The surface this antibody Fv covers is a mostly helical patch on a CARD domain-containing protein from Biomphalaria. Acidic side chains line one part of it, beside a group of phenylalanines and a histidine.

Target sequence: MSGDTKTVEMDKKPKDVMKVSSHSLLECFNLEKRKSLLLQMINSINDCEIEDLIDKLFEKKVIEFHQMFTIKDGIIKKNVSDLIQGIKSESDTLLKALIEVLNEIENGQIVEEILDKNK

Starting Fv: VH: QVQLVQSGAEVKKPGSSVKVSCKASGYHILAYNIHWVRQAPGQGLEWMGVILPRTGITDYNQRFKGRVTITADESTSTAYMELSSLRSEDTAVYYCARDSLSGPFFRYWGQGTLVTVSS VL: DIVMTQTPLSLSVTPGQPASISCRSSRSLLSEYGENLLHWYLQKPGQSPQLLIYKASERNIGVPDRFSGSGSGTDFTLKISRVEAEDVGVYYCSQTLELPFTFGQGTKLEIK

Modelled complex:
């Protein structure tokens, strides 16, 4: 991508190109845009799926055991949104883990739907 | 009323394994995490690990170096702890304990299971 | 691992008199949510542990108000304002800020 930041074409890409997927395209956005997309994904999934997401973040060691209780208490979607808003750098392991876990939900359907809506 | 009822005392030889059961009643086993804590004779309490029963995610105290396996069976409302490669130092009372929705502290305990490892 | 240190390890108290148990942690137990993740348990002779105090100062349901917990960060205290015969046993503090969870070595309380 040297000298040209707009060479990626999203429409009608063959699957065997291997370089571009909806998951990989999500990581092409800047931090602020990625956080915005993550917030939309959180609002699109049900509470059972959000609770599973929190368990998986703990499994990946990006949150502590005690944090699960606070995050799951009260309005879980708001608490998860606050967690996302608190990410300060693109190298944060929580950011990577969120993308990975959300891409596992419904075989990546949520990620694909949100990226499509934000074109 | 919440109850945790454990399997009976066991006498084991060094090098063998033990599997202790913890039957939960008075609540839905998927709603809370189950922890295992042991106590050697005349000694203090040692946390062994936890299972998040809805997802099956576990975390273990590394002092046991992969000798501990914790499982749960929703259909029987029973959690299990298996300790392998037993040594005489593993002689202890083993407790299951349930945490709380408001935090990771043990509001309910099983009656304990004495495991004796004799050479 | 967070090391939990209790003092004293043994305590002999005349009925009706106060008792105080100290618990110190090797790291602050104050969470990013402003809660002290320090809990107290009593193990009566021949019984399983039972929860007395959670989050440093909150009494568990059914625990008499003569039991109180205080402290923050690394220094915590359990107080019994008037010791009774049923209070005999071993008291443990416990931290749940991070895994593995750890316990103090215990304080044995006896009536003299």
């Amino acid at each position: 991508m040297s000298g040209d930041t707009k060479t990626v074409e999203m429409d009608k890409k063959p699957k065997d190109v291997m370089k571009v997927s909806s998951h990989s395209l999500l990581e092409c956005f800047n931090l602020e845009k990625r956080k915005s997309l993550l917030l939309q994904m959180i609002n699109s999934i049900n509470d059972c799926e959000i609770e599973d997401l929190i368990d998986k973040l703990f499994e990946k060691k990006v949150i502590e055991f005690h944090q699960m209780f606070t995050i799951k208490d009260g309005i879980i979607k708001k608490n998860v949104s606050d967690l996302i808003q608190g990410i300060k750098s693109e190298s944060d392991t929580l950011l990577k883990a969120l993308i990975e876990v959300l891409n596992e939900i419904e075989n990546g359907q949520i990620v694909e739907e949100i990226l499509d809506k934000n074109k | 009323q919440v109850q945790l009822v454990q399997s009976g005392a066991e006498v084991k030889k060094p090098g063998s394994s033990v599997k202790v059961s913890c039957k939960a009643s008075g609540y839905h086993i998927l709603a809370y995490n189950i922890h295992w804590v042991r106590q050697a004779p005349g000694q203090g309490l040692e946390w062994m690990g936890v299972i998040l029963p809805r997802t099956g995610i576990t975390d273990y105290n590394q002092r046991f170096k992969g000798r501990v396996t914790i499982t749960a069976d929703e259909s029987t409302s029973t959690a299990y702890m298996e300790l392998s490669s037993l040594r005489s130092e593993d002689t202890a009372v083993y407790y299951c304990a349930r945490d709380s929705l408001s935090g990771p502290f043990f509001r309910y305990w099983g009656q304990g299971t004495l495991v004796t490892v004799s050479s | 691992d967070i090391v939990m240190t209790q003092t004293p390890l043994s305590l002999s108290v005349t009925p009706g008199q106060p008792a105080s148990i100290s618990c110190r942690s090797s790291r602050s137990l104050l969470s990013e949510y402003g809660e002290n993740l320090l809990h107290w348990y009593l193990q009566k002779p021949g019984q399983s542990p039972q929860l007395l105090i959670y989050k440093a100062s909150e009494r568990n349901i059914g625990v008499p108000d003569r039991f109180s917990g205080s402290g923050s960060g690394t220094d915590f205290t359990l107080k019994i304002s008037r010791v009774e015969a049923e209070d005999v046993g071993v008291y443990y503090c416990s931290q749940t800020l991070e895994l593995p969870f750890t316990f103090g070595q215990g304080t044995k309380l006896e009536i003299k």

Numbering is sequential along each chain, and residues not marked heavy-chain or light-chain belong to the target. All structures and outcomes here are computed predictions, not measurements, and real binding may differ. Each step edits the current lead, the best design so far, which at first is the starting Fv.

Step 1 combines heavy-chain N33V and heavy-chain S102M. The asparagine, in CDR-H1, rests against F65, while the serine, in CDR-H3, grazes F69. With both edits engineered in, the target is predicted to find the Fv a far looser partner, so neither is kept. The variant cannot be placed reliably on the target. A branched valine may fit poorly beside F65, or methionine may crowd the loop, but the two effects cannot be separated.

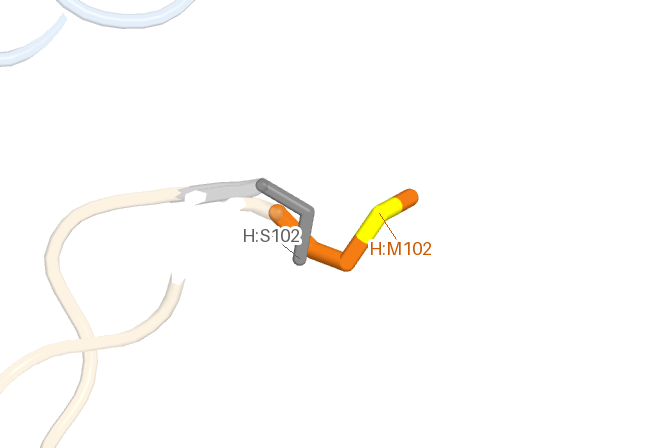
Heavy-chain S102M, overlaid on the earlier pose, with the old side chain gray and the new one orange; target residues, blue in close-ups, are too distant to appear. Throughout, dashed lines are the polar contacts of just the one model drawn; the discussion ignores those that don't recur across predictions.

Step 2 makes light-chain L37I in CDR-L1, where the leucine lies against H66. Think of this as a neutral edit for predicted binding; the current lead stays. Isoleucine makes no lasting contact with the target, which suggests that this particular touch on H66 contributes little.

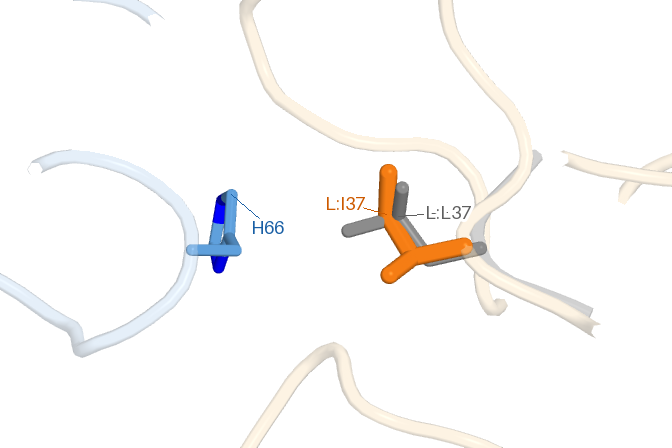
Light-chain L37I beside target H66.

Step 3 introduces heavy-chain L52N in CDR-H2. The leucine nestles among D55, F58, F65 and M68. Binding after the edit is predicted to be weaker, and leucine is retained. No dependable model of the complex emerges, but a polar amide is probably a poor substitute for hydrocarbon between two aromatic rings and a methionine.

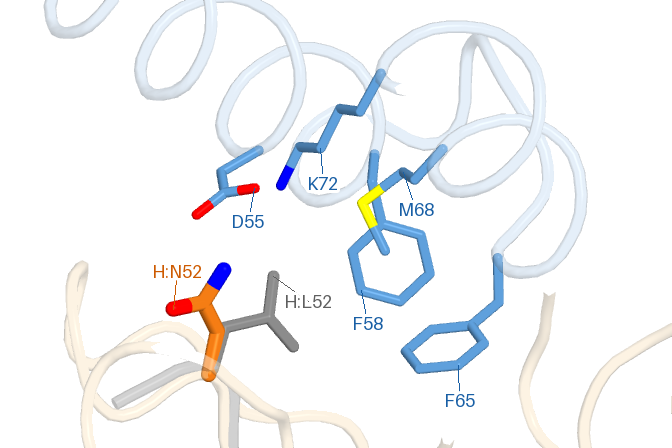
Heavy-chain L52N, overlaid on the earlier pose, with target D55, F58, F65, M68 and K72.

Step 4 tests heavy-chain T55D. This CDR-H2 threonine touches D52 and D55 and hydrogen-bonds to the latter. The variant shows a predicted loss of affinity and is set aside. Its binding geometry is uncertain, though repulsion is a likely cause, since the edit brings a carboxylate toward two others.

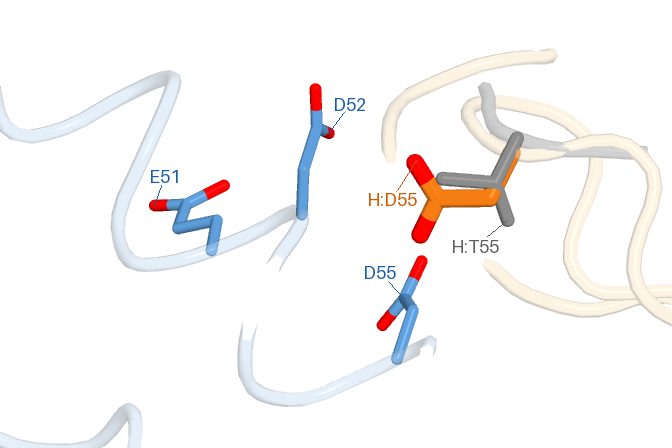
Heavy-chain T55D, overlaid on the earlier pose, with target E51, D52 and D55.

Step 5 makes heavy-chain I57K in the same loop, where isoleucine lies across D55, K56, F58 and E59. The modelled interface is likely worse than that of the current lead, so isoleucine stays. The new contacts cannot be assigned with confidence. Lysine might seem suited to the nearby acids, but it may sacrifice nonpolar packing on F58 and bring its charge near K56.

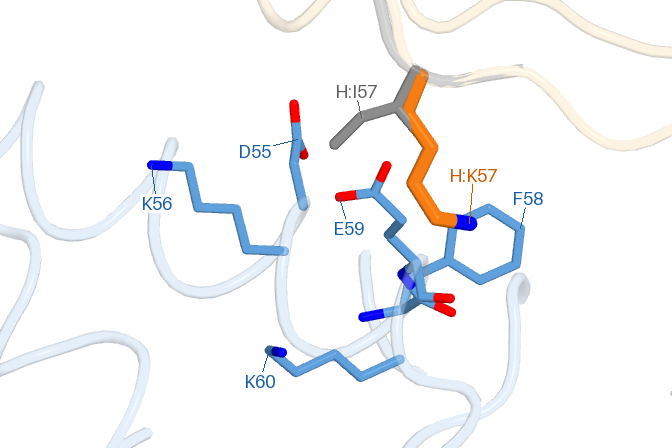
Heavy-chain I57K, overlaid on the earlier pose, with target D55, K56, F58, E59 and K60.

Step 6 introduces light-chain N60D in CDR-L2, at an asparagine with no consistent target contact. The Fv carrying it is predicted to outperform the current lead by a wide margin, and takes its place. The aspartate has no consistent contact either, so the contacts do not explain the gain. An effect on loop shape or overall charge is possible.

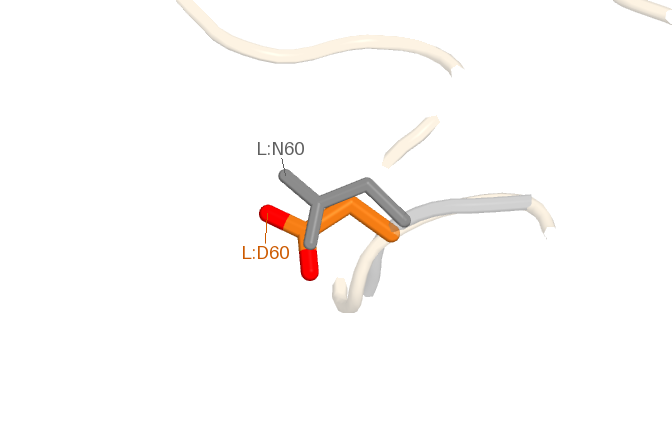
Light-chain N60D, with no target residue near enough to draw.

Step 7 returns to the threonine that touches D52 and D55, with heavy-chain T55S. If this edit is built in, the target is expected to find the Fv a looser partner, and threonine is kept. Serine preserves the hydrogen bond and contact with D55 but loses D52; elsewhere, light-chain E98 comes near the like-charged E64. The threonine methyl group appears to supply useful packing beyond what the hydroxyl offers.

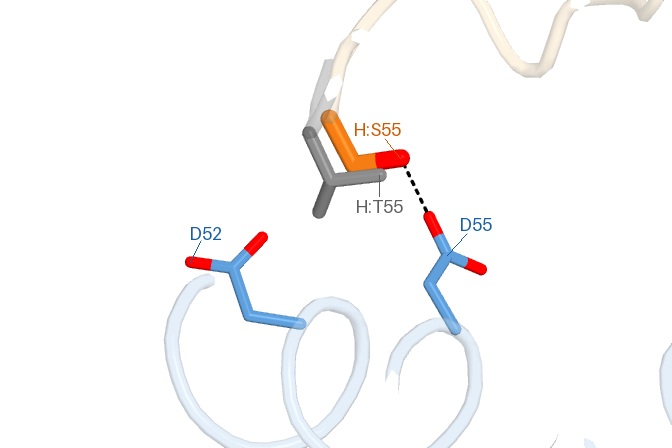
Heavy-chain T55S with target D52 and D55.

Step 8 tests heavy-chain D59M in CDR-H2. The aspartate leans on F58 and forms a salt bridge with K61. Think of this edit as a large downgrade to predicted binding, and one not carried forward. Methionine touches F58, E59 and K61 but cannot pair with the lysine's charge, and light-chain E98 again approaches E64. The added packing probably fails to repay the lost salt bridge.

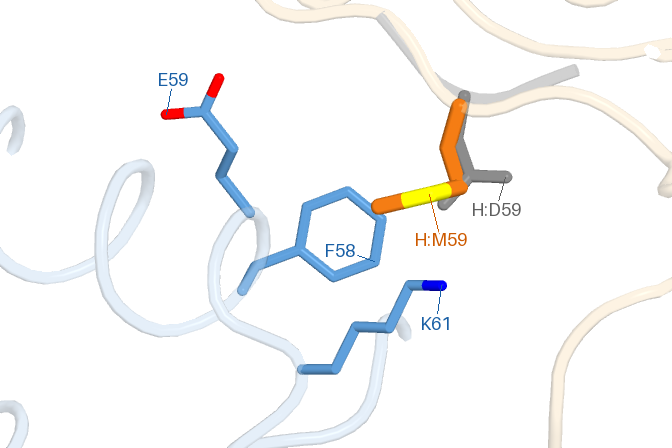
Heavy-chain D59M with target F58, E59 and K61.

Step 9 makes heavy-chain S100N, at a CDR-H3 serine that only brushes F69. Computed binding after the edit is stronger, and the variant becomes the current lead. Asparagine brushes F69 just as lightly, so no new contact accounts for the change. Its amide may help steady the loop.

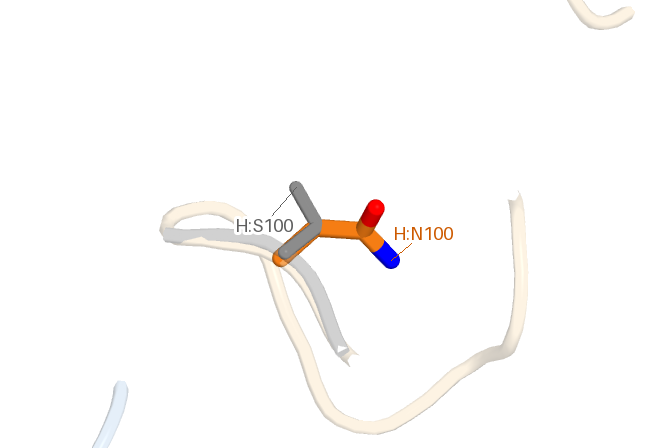
Heavy-chain S100N, with no target residue near enough to draw.

Step 10 pairs heavy-chain L52A with light-chain Y33L. The leucine contacts D55, F58, F65 and M68, and the CDR-L1 tyrosine covers H66, Q67 and T70. The variant gives a large predicted loss of affinity and is discarded. It has no trustworthy bound arrangement. Both edits shrink well-packed side chains and could leave gaps, although neither can be blamed individually.

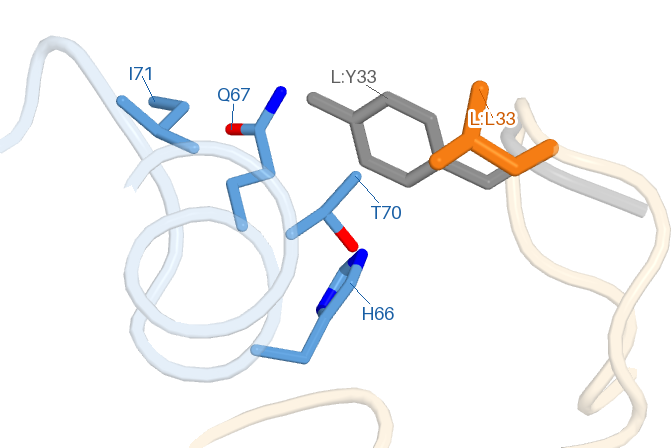
Light-chain Y33L, overlaid on the earlier pose, with target H66, Q67, T70 and I71.

Step 11 combines light-chain L37D and light-chain F101Y. The leucine touches H66, and the CDR-L3 phenylalanine meets F65. The interface is expected to be far worse than that of the current lead, which stands. Again the prediction does not settle on a reliable complex. Burying a carboxylate, or adding a hydroxyl to the nonpolar pocket around F65, could be costly; the share of each is unknown.

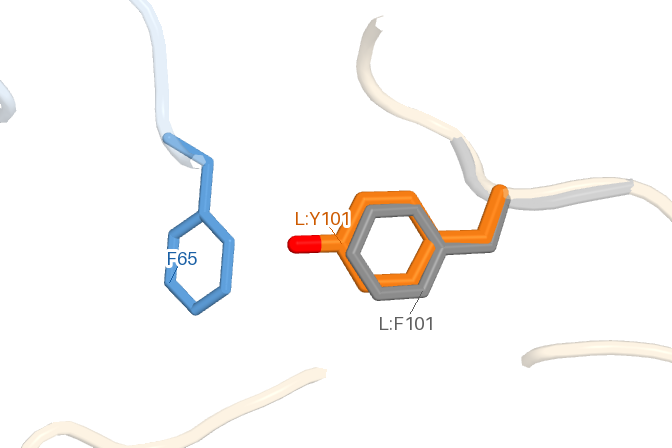
Light-chain F101Y, overlaid on the earlier pose, with target F65.

Step 12 introduces light-chain T96E in CDR-L3, where threonine skims H66. The Fv carrying it roughly matches the current lead in predicted binding and is not adopted. Glutamate also skims H66, while heavy-chain P104 and light-chain Y33 lose their contacts with that histidine. Some of the packing around H66 therefore seems dispensable.

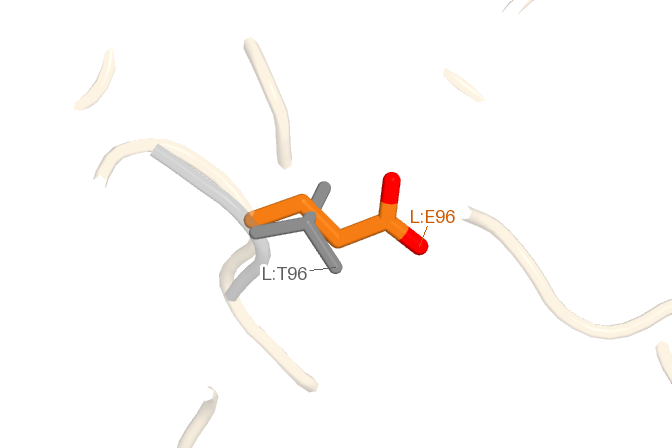
Light-chain T96E, with no target residue near enough to draw.

Step 13 tests heavy-chain D59E, at the aspartate that touches F58 and pairs with K61. With this edit, the target is predicted to find the Fv an essentially unchanged partner, so aspartate remains. Glutamate keeps both interactions. Set beside the methionine variant, this suggests that negative charge matters more here than side-chain length.

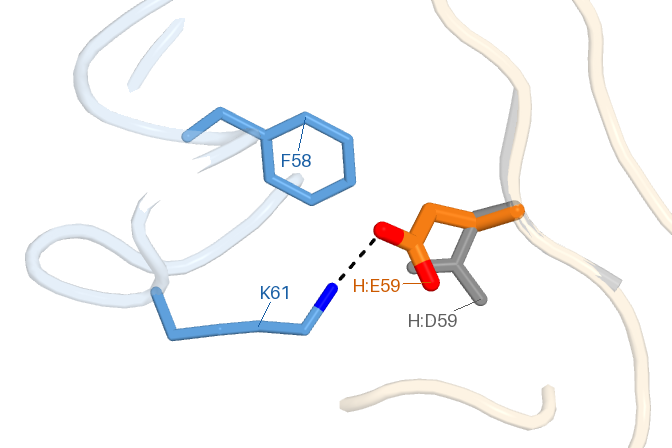
Heavy-chain D59E with target F58 and K61.

Step 14 joins heavy-chain L101K and heavy-chain F105Y in CDR-H3. The leucine grazes F69, and the phenylalanine has no persistent target contact. Think of the pair as an upgrade to predicted binding; both edits are kept. Lysine still only grazes F69 and tyrosine gains no stable contact, leaving the result unexplained by the interface. More polar side chains may suit this loop, but neither edit can be credited alone.

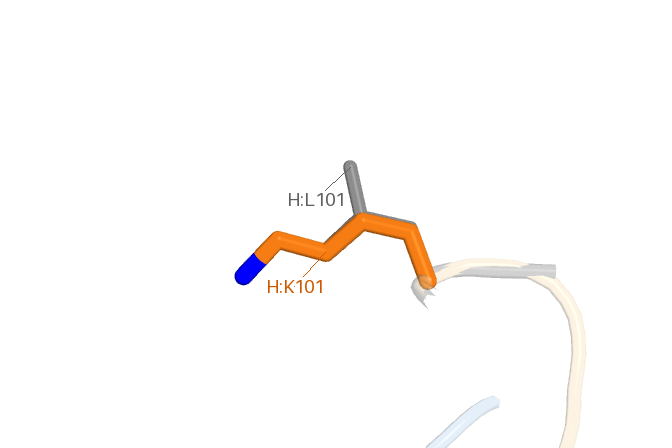
Heavy-chain L101K, with no target residue near enough to draw.

The best design overall carries light-chain N60D and heavy-chain S100N, L101K and F105Y. It is predicted to bind far better than the starting Fv, and its interface is modelled with confidence.

Final Fv: VH: QVQLVQSGAEVKKPGSSVKVSCKASGYHILAYNIHWVRQAPGQGLEWMGVILPRTGITDYNQRFKGRVTITADESTSTAYMELSSLRSEDTAVYYCARDNKSGPYFRYWGQGTLVTVSS VL: DIVMTQTPLSLSVTPGQPASISCRSSRSLLSEYGENLLHWYLQKPGQSPQLLIYKASERDIGVPDRFSGSGSGTDFTLKISRVEAEDVGVYYCSQTLELPFTFGQGTKLEIK

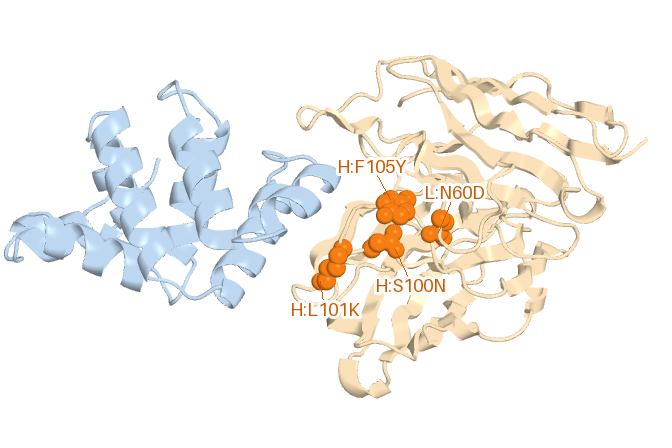
The whole final complex, with the target pale blue, the Fv pale orange and the side chains that differ from the start as orange spheres.

Against this target, the predictions favor preserving a largely nonpolar enclosure around F58, F65 and M68, formed by heavy-chain H35, V50, L52, I57 and P104 with light-chain L99 and F101. They favor leucine at heavy-chain 52, isoleucine at heavy-chain 57, threonine at heavy-chain 55 for both packing and hydrogen bonding, and either acidic residue at heavy-chain 59 to meet K61. Light-chain E32, Y33 and L97 hold the region around H66 and Q67 through hydrogen bonds and packing, though none is tested alone.

The predictions disfavor smaller or more polar side chains in the enclosure, an acid facing D52 and D55, and loss of the K61 salt bridge. The modelled gains come from polar or charged residues in CDR-H3 and CDR-L2, at positions that touch the target lightly or not at all.